A binder for this site on a type II toxin-antitoxin system RelE/ParE family toxin from Pseudomonadota faced a mixed chemical problem. Leucine, methionine, tryptophan and proline side chains offered nonpolar surface, but they lay among charged residues and loop backbone groups that are costly to strip of water without supplying a polar partner.

Target sequence: MPNLTFTERAQADMLQAWLYIADENLAAADGVLAAIERDAGALLLQPLMGRTRPELGRLVRSWPTSTPYILYYVSEKAGITVLRVLHHARDVRLASFDQ

The starting design was a helical minibinder of 94 residues: EKEKRLEEFQEEFAELMEEFWDEFDASEYNDDSGDEYKQMIEFMNSSDDLKEKFEEFAEKVAEEVGIEVEELYESANKYGFFRTFVKFLNQIAQ

Predicted structure:
């Protein structure tokens, strides 16, 4: 069975996204996290559909979710590892993709 | 056997997605305004070449899972092409 893993940094990203949205709308914050997780689960089924991002790391790919957040992940034989979950406006060159 | 068939379909889908990304990145539709998923769908619908290739693949998927291709297109109108392909490709192994 393929594995879906979120790194500590990706989990922190999701928490920060939740906190930012929940300040204005708690139900919307829960909905955004649920949508991100659903989209990550779909990505696990077709892991090579994401855009390659060699400038961020040799095996890094990105997939735009149905929310303002983008999944940054790597795909290996055992499944995918989500490295970061960042708002589309974020300058990704300032973010770390090592974990 | 069915796992092998799924892998063949997954590889073809991956090749189509690479072509899609190359053309989308060069297009006016990729403007970084925030709704990239919607922009991807709009670009797909605007490109006759990509649309034809994805439609040909849709016919292969529909035949493999035993559905009418119109059912696939109804799902695509509701959820978008990419999620629809993920949904039905997963059914090939069943």

All structures and binding outcomes described here came from computation, not from measurement. In the starting model, binder helix 1 ran across target L45, Q46, L48, M49 and R51, helix 2 covered target W63 and P64, and helix 5 reached the target's surface from D39 to M49. Every replacement was made in the binder, and each variant was compared with the best design so far, called the baseline.

## Variant 1: W21Y, D25Q

The W21Y, D25Q variant was predicted to keep roughly the affinity of the baseline. In helix 1, tyrosine preserved the tryptophan's hydrogen bond to the backbone of target M49, but the smaller ring no longer reached target W63 or P64. Q25 gave up a salt bridge to target R51. New polar contacts elsewhere, including a salt bridge from binder E36 to target R53, may have compensated. The baseline stayed.

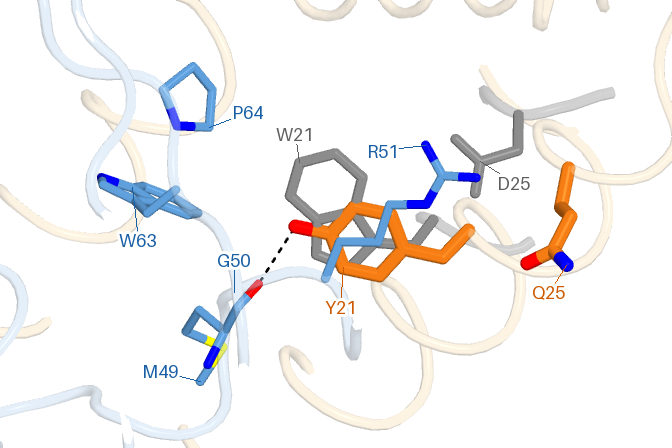
W21Y and D25Q beside target M49, G50, R51, W63 and P64, with old side chains in gray, new ones in orange and target residues in blue. These views use one predicted model apiece and draw its polar contacts as dashes; the text goes by what most predictions agree on, which may be fewer bonds.

## Variant 2: A14N, E36K, L89K, N90D

In modelled binding, the variant with A14N, E36K, L89K and N90D was severely impaired, and it was discarded. It could not be placed reliably on the target. Binder A14, L89 and N90 had rested against target L48, Q46 and L45, respectively, while E36 had paired with target R51. Making these patches more polar and reversing a charge plausibly added up, though no single cause was isolated.

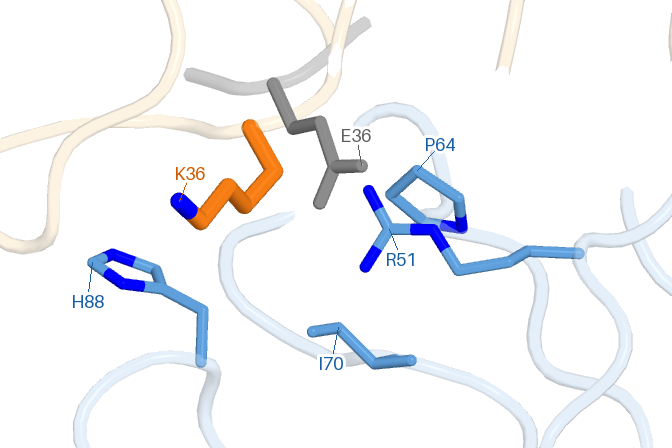
E36K with target R51, P64, I70 and H88.

## Variant 3: F13D

Predicted binding, given F13D, dropped, and the replacement was not kept. The helix 1 phenylalanine had lain against target Q46 and M49, whereas the variant had no well-defined binding mode. A short, charged aspartate probably could neither cover the methionine nor shed its water cheaply.

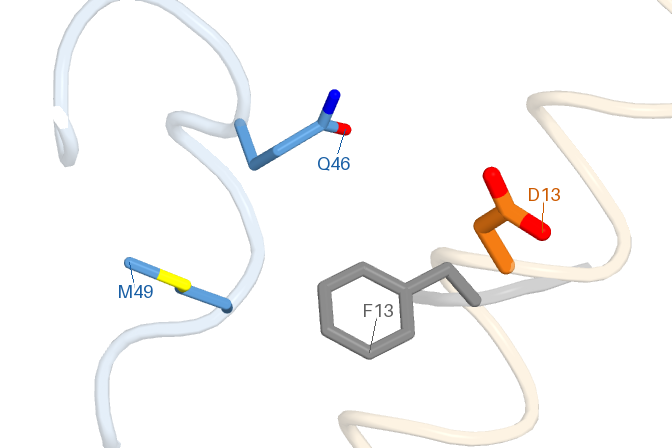
F13D laid onto the earlier design's pose, beside target Q46 and M49.

## Variant 4: E36R

The E36R variant of the binder kept about the same computed affinity, leaving the baseline in place. Arginine in helix 2 lost the salt bridge to target R51 but still lay against target P64, and binder D32 gained a backbone hydrogen bond to target H88. Since even a charge reversal was tolerated, that salt bridge appeared dispensable.

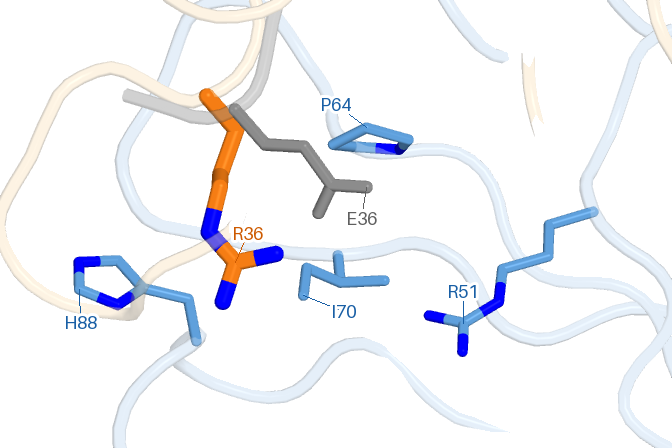
E36R near target R51, P64, I70 and H88.

## Variant 5: R83Q

The sequence containing R83Q was predicted to bind with essentially unchanged tightness and was not adopted. In helix 5, R83 had formed a salt bridge with target D39 while sitting near the like charge of target R38. Glutamine only grazed target D39, W63 and S66. Losing an attraction and a repulsion together may have cancelled out.

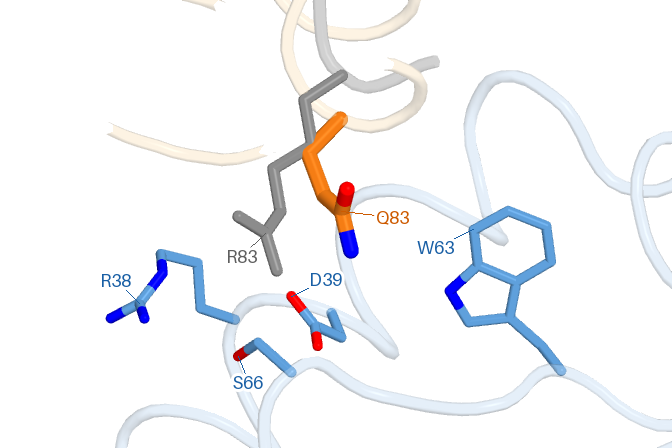
R83Q among target R38, D39, W63 and S66.

## Variant 6: R83E, T84A

Carrying R83E and T84A, the binder formed a stronger predicted interaction, and this variant became the baseline. E83 merely brushed target W63, and position 84 had no persistent target contact before or after, so contacts did not explain the gain. A negative charge might suit the neighbourhood of target R38, and alanine favors helices, but neither effect was tested alone.

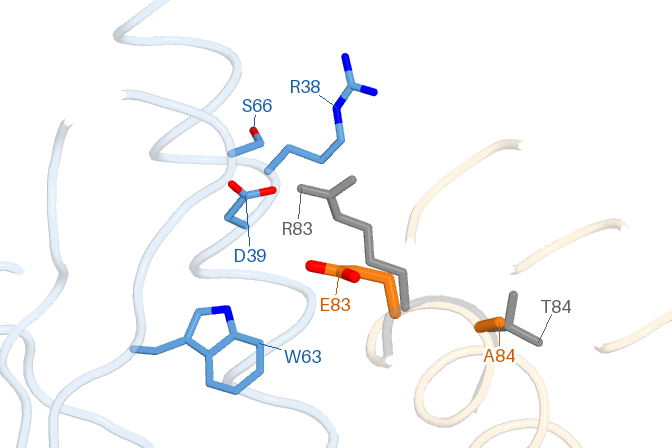
R83E and T84A, with target R38, D39, W63 and S66.

## Variant 7: M17P, D35G

The M17P, D35G variant was predicted to lose much of its affinity and was rejected. No dependable complex emerged. Binder M17 had spanned target M49 and W63, and proline would both shorten that reach and interrupt the hydrogen bonding of helix 1. Loop residue D35 had no lasting target contact, although glycine could have loosened the loop.

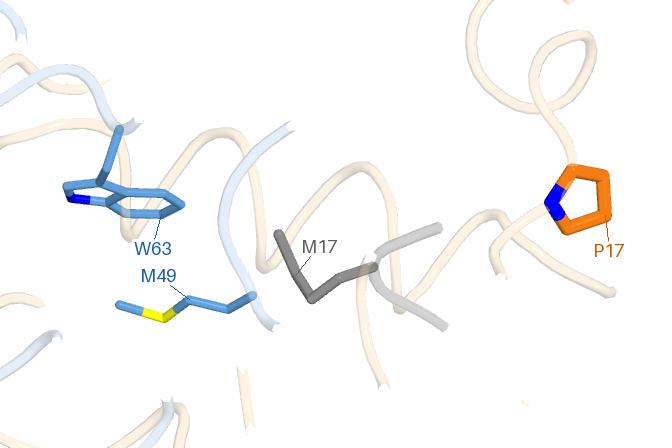
M17P superposed on the earlier design's pose, with target M49 and W63.

## Variant 8: D35E, E83L, V86T, N90Y

With D35E, E83L, V86T and N90Y, modelled binding was impaired, so the baseline stood. L83 gained packing against target D39, A42 and W63, Y90 remained on target L45, and E35 stayed clear of the target. In helix 5, T86 donated a hydrogen bond to the backbone of target A42 but lost the valine's contacts with target L45 and M49. The new contacts may not have repaid that loss of nonpolar packing.

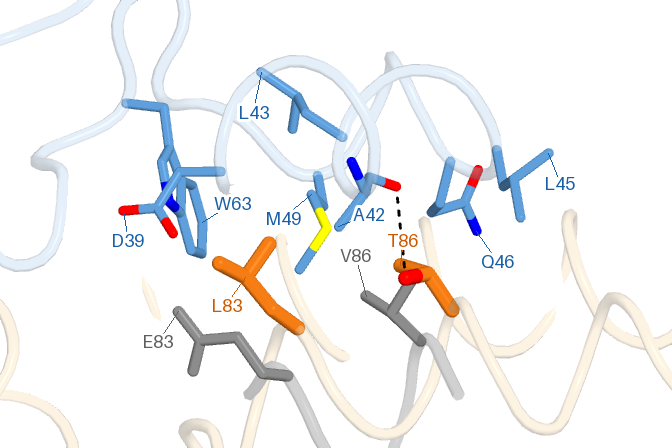
V86T and E83L against target D39, A42, L45, Q46, M49 and W63.

## Variant 9: E36R, Y37F, M40K, L89P

Computed binding, given E36R, Y37F, M40K and L89P, fell steeply, and none was retained. The binder's position became uncertain. E36R had been tolerated alone, and Y37F removed only a hydroxyl from a ring touching target P64. Likelier causes were M40K, which put a charge where methionine had covered target W63 and P64, and L89P, which put proline into helix 5.

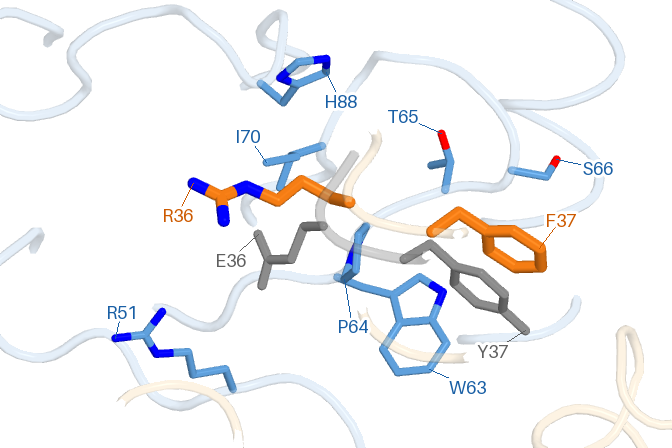
E36R and Y37F near target R51, W63, P64, T65 and S66.

## Variant 10: W21E, D25F

The W21E, D25F variant lost a great deal of predicted affinity and was set aside. It found no convincing fit on the target. Binder W21 had bonded to the backbone of target M49 and covered target G50, R51 and W63, while D25 had paired with target R51. Because variant 1 tolerated losing that salt bridge, the more probable cause was exchanging an aromatic hydrogen bond donor for a carboxylate.

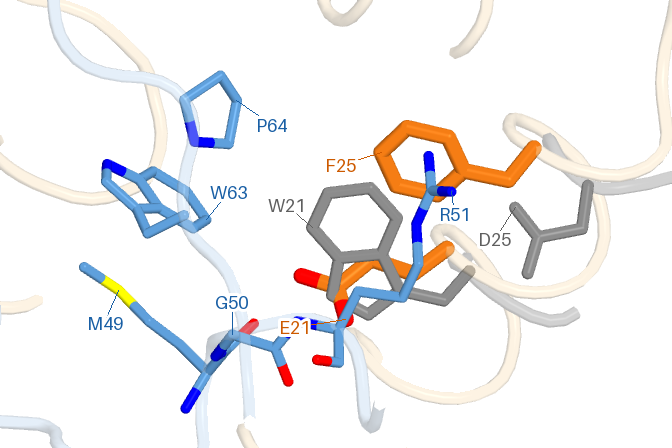
W21E and D25F overlaid on the earlier design's pose, with target M49, G50, R51, W63 and P64.

## Variant 11: Y37R

The sequence containing Y37R was predicted to bind far more tightly and became the baseline. The helix 2 tyrosine had simply rested on target P64. Arginine kept that contact, extended along target T65 and S66, and hydrogen bonded to the P64 backbone. Its length and donor groups apparently suited the exposed loop. Elsewhere, binder W21 gained contact with target P64, N30 with target R51 and D35 with target H88, while binder A14 left target L48.

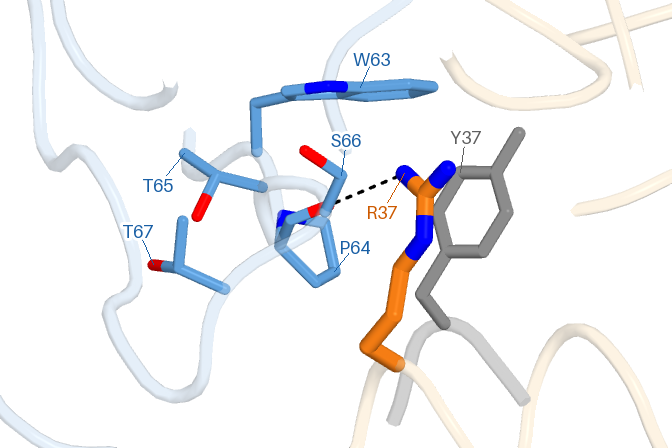
Y37R alongside target W63, P64, T65, S66 and T67.

## Variant 12: D35N, E36L, M40Y, E83Y

Carrying D35N, E36L, M40Y and E83Y, the binder formed a much weaker predicted interaction, and the baseline was retained. The variant's orientation was unresolved. In the baseline, binder D35 touched target H88, E36 paired with target R51, M40 covered target W63 and P64, and E83 now hydrogen bonded to target W63. Two tyrosines may have crowded that tryptophan, but the removal of three negative charges could also have mattered.

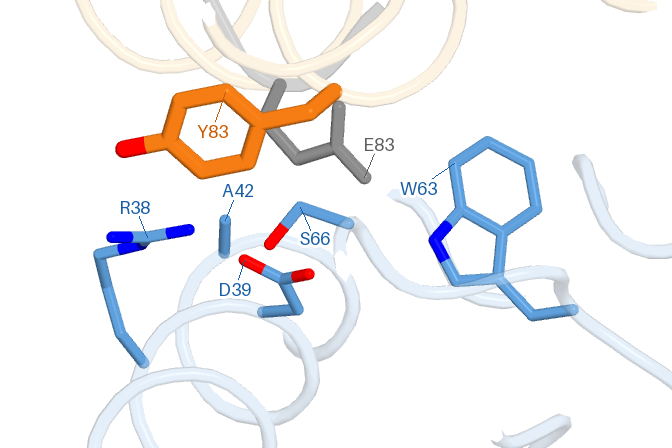
E83Y with target R38, D39, A42, W63 and S66.

## Variant 13: N30S, E36Y, R37S, F82Y

The variant with N30S, E36Y, R37S and F82Y was expected to lose affinity heavily and was not kept. Its model gave no trustworthy arrangement. Serine was probably too short to reproduce the bond from binder R37 to target P64, or from binder N30 to target R51. E36Y also removed a partner of target R51, and F82Y added a hydroxyl near target W63. Their shares could not be separated.

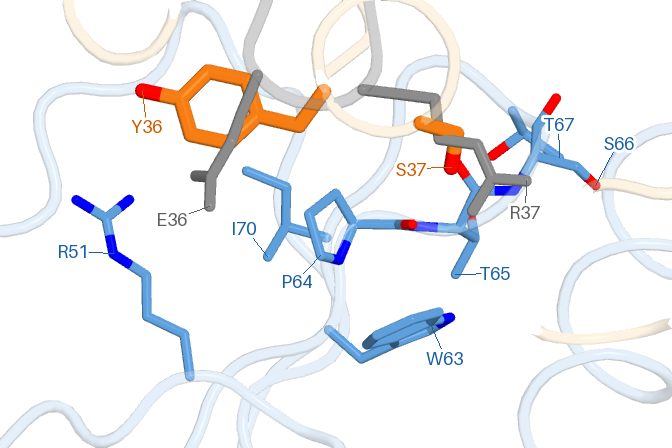
R37S and E36Y placed on the earlier design's pose, beside target R51, W63, P64, T65 and S66.

## Variant 14: F24N, D35S

In predicted binding, the F24N, D35S variant was greatly impaired, and the baseline held. The helix 1 phenylalanine had packed against target R51, which asparagine scarcely reached, and S35 lost contact with target H88. Binder N30 also lost its hydrogen bond to target R51, and binder Y79 and E83 came away from target R38 and D39. The ring may have held R51 in position for its polar partners, although D35S could have contributed.

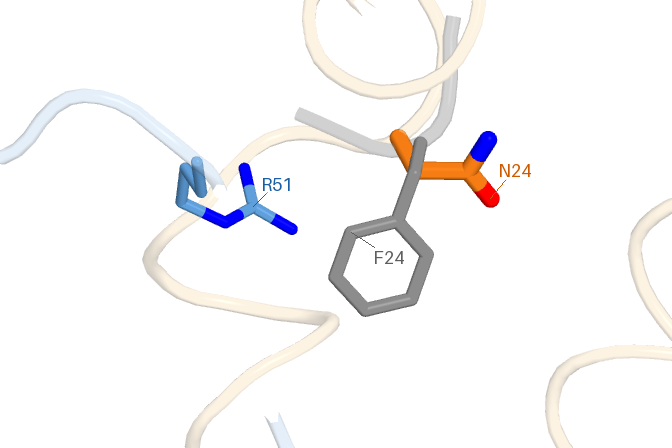
F24N next to target R51.

## Variant 15: M17L, F82L

Modelled binding, given M17L and F82L, dropped sharply, and both were discarded. L17 still touched target M49 but no longer reached target W63, while L82 in helix 5 remained on W63. Binder F13, W21 and F24 each lost some packing, although binder R37 gained a hydrogen bond to the backbone of target T65. Both replacements were nonpolar, which suggested that shape and reach mattered as well as hydrophobicity.

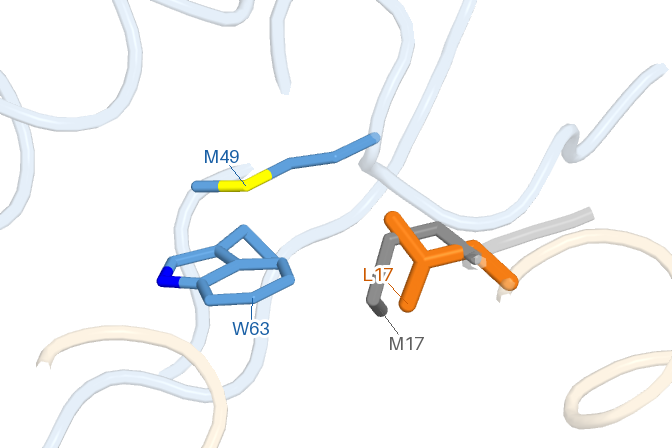
M17L with target M49 and W63.

## Variant 16: M17G

The M17G variant suffered a large loss of computed affinity and was rejected. The binder no longer settled into a credible position. Glycine removed the side chain spanning target M49 and W63 and may also have destabilized helix 1. This single replacement showed the importance of position 17, consistent with the proline and leucine variants.

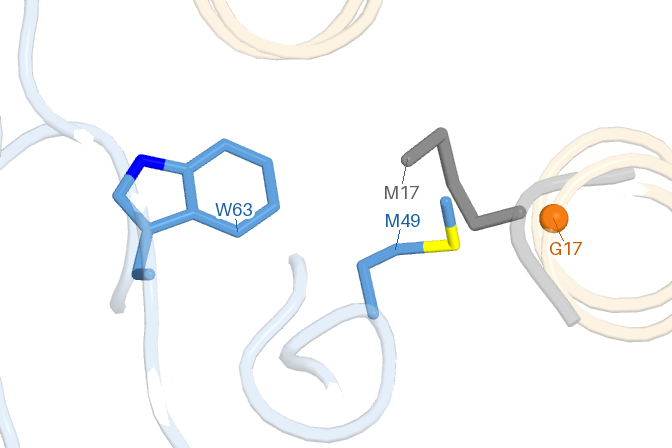
M17G beside target M49 and W63.

## Variant 17: E1S, Y79I, K87L, N90Q

The sequence containing E1S, Y79I, K87L and N90Q bound more tightly in the prediction and became the baseline. Q90 stayed on target L45, I79 in helix 4 gave up the tyrosine's contact with target R38, and positions 1 and 87 had no regular target contact in either form. The contacts offered no explanation, and any benefit to the binder's own fold remained conjecture.

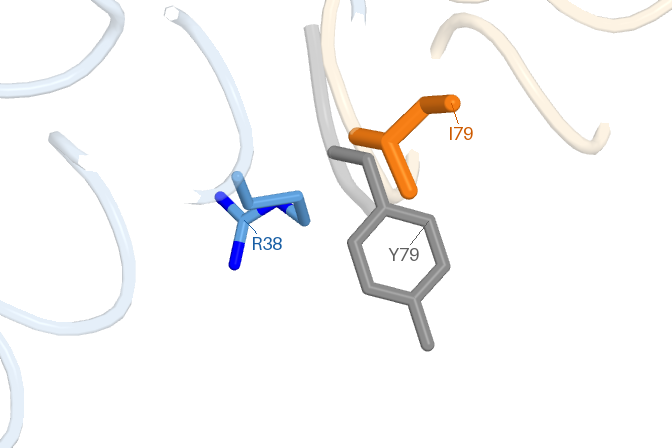
Y79I near target R38.

## What the target favored

Variant 17 was the best design overall, with a confidently modelled interface and far better predicted binding than the start. It carried E1S, Y37R, Y79I, R83E, T84A, K87L and N90Q.

Final sequence: SKEKRLEEFQEEFAELMEEFWDEFDASEYNDDSGDERKQMIEFMNSSDDLKEKFEEFAEKVAEEVGIEVEELYESANKIGFFEAFVLFLQQIAQ

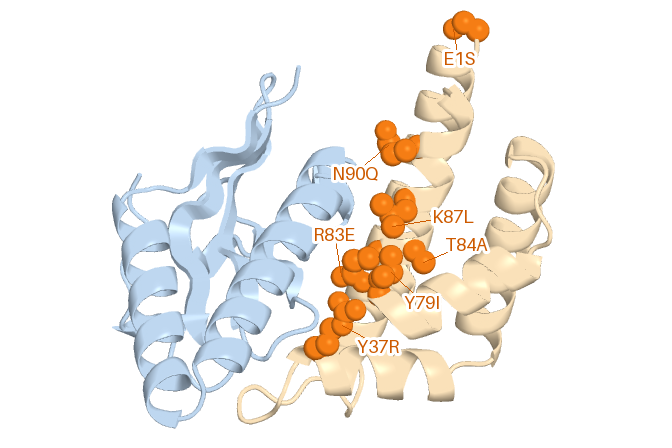
The final complex, with the target in pale blue, the binder in pale orange and side chains that differ from the start as orange spheres.

The predictions favored a close-fitting nonpolar cover for target M49, W63 and P64. Single replacements supported phenylalanine at binder position 13 and methionine at 17. Combined replacements pointed less directly to an aromatic hydrogen bond donor at 21, methionine at 40, phenylalanine at 82 and valine at 86.

Around this core, the predictions most clearly favored arginine at binder position 37, reaching the backbone of the target's P64 loop. Target R51 appeared to prefer a ring at binder position 24, with polar partners nearby, whereas the salt bridges from binder positions 25, 36 and 83 could each be lost at little predicted cost. Glutamate at 83 was favored in combination with alanine at 84. The changes to avoid, by these predictions, were charges on the nonpolar patch, proline or glycine within the contact helices, and side chains too short or too bulky to fit around target W63.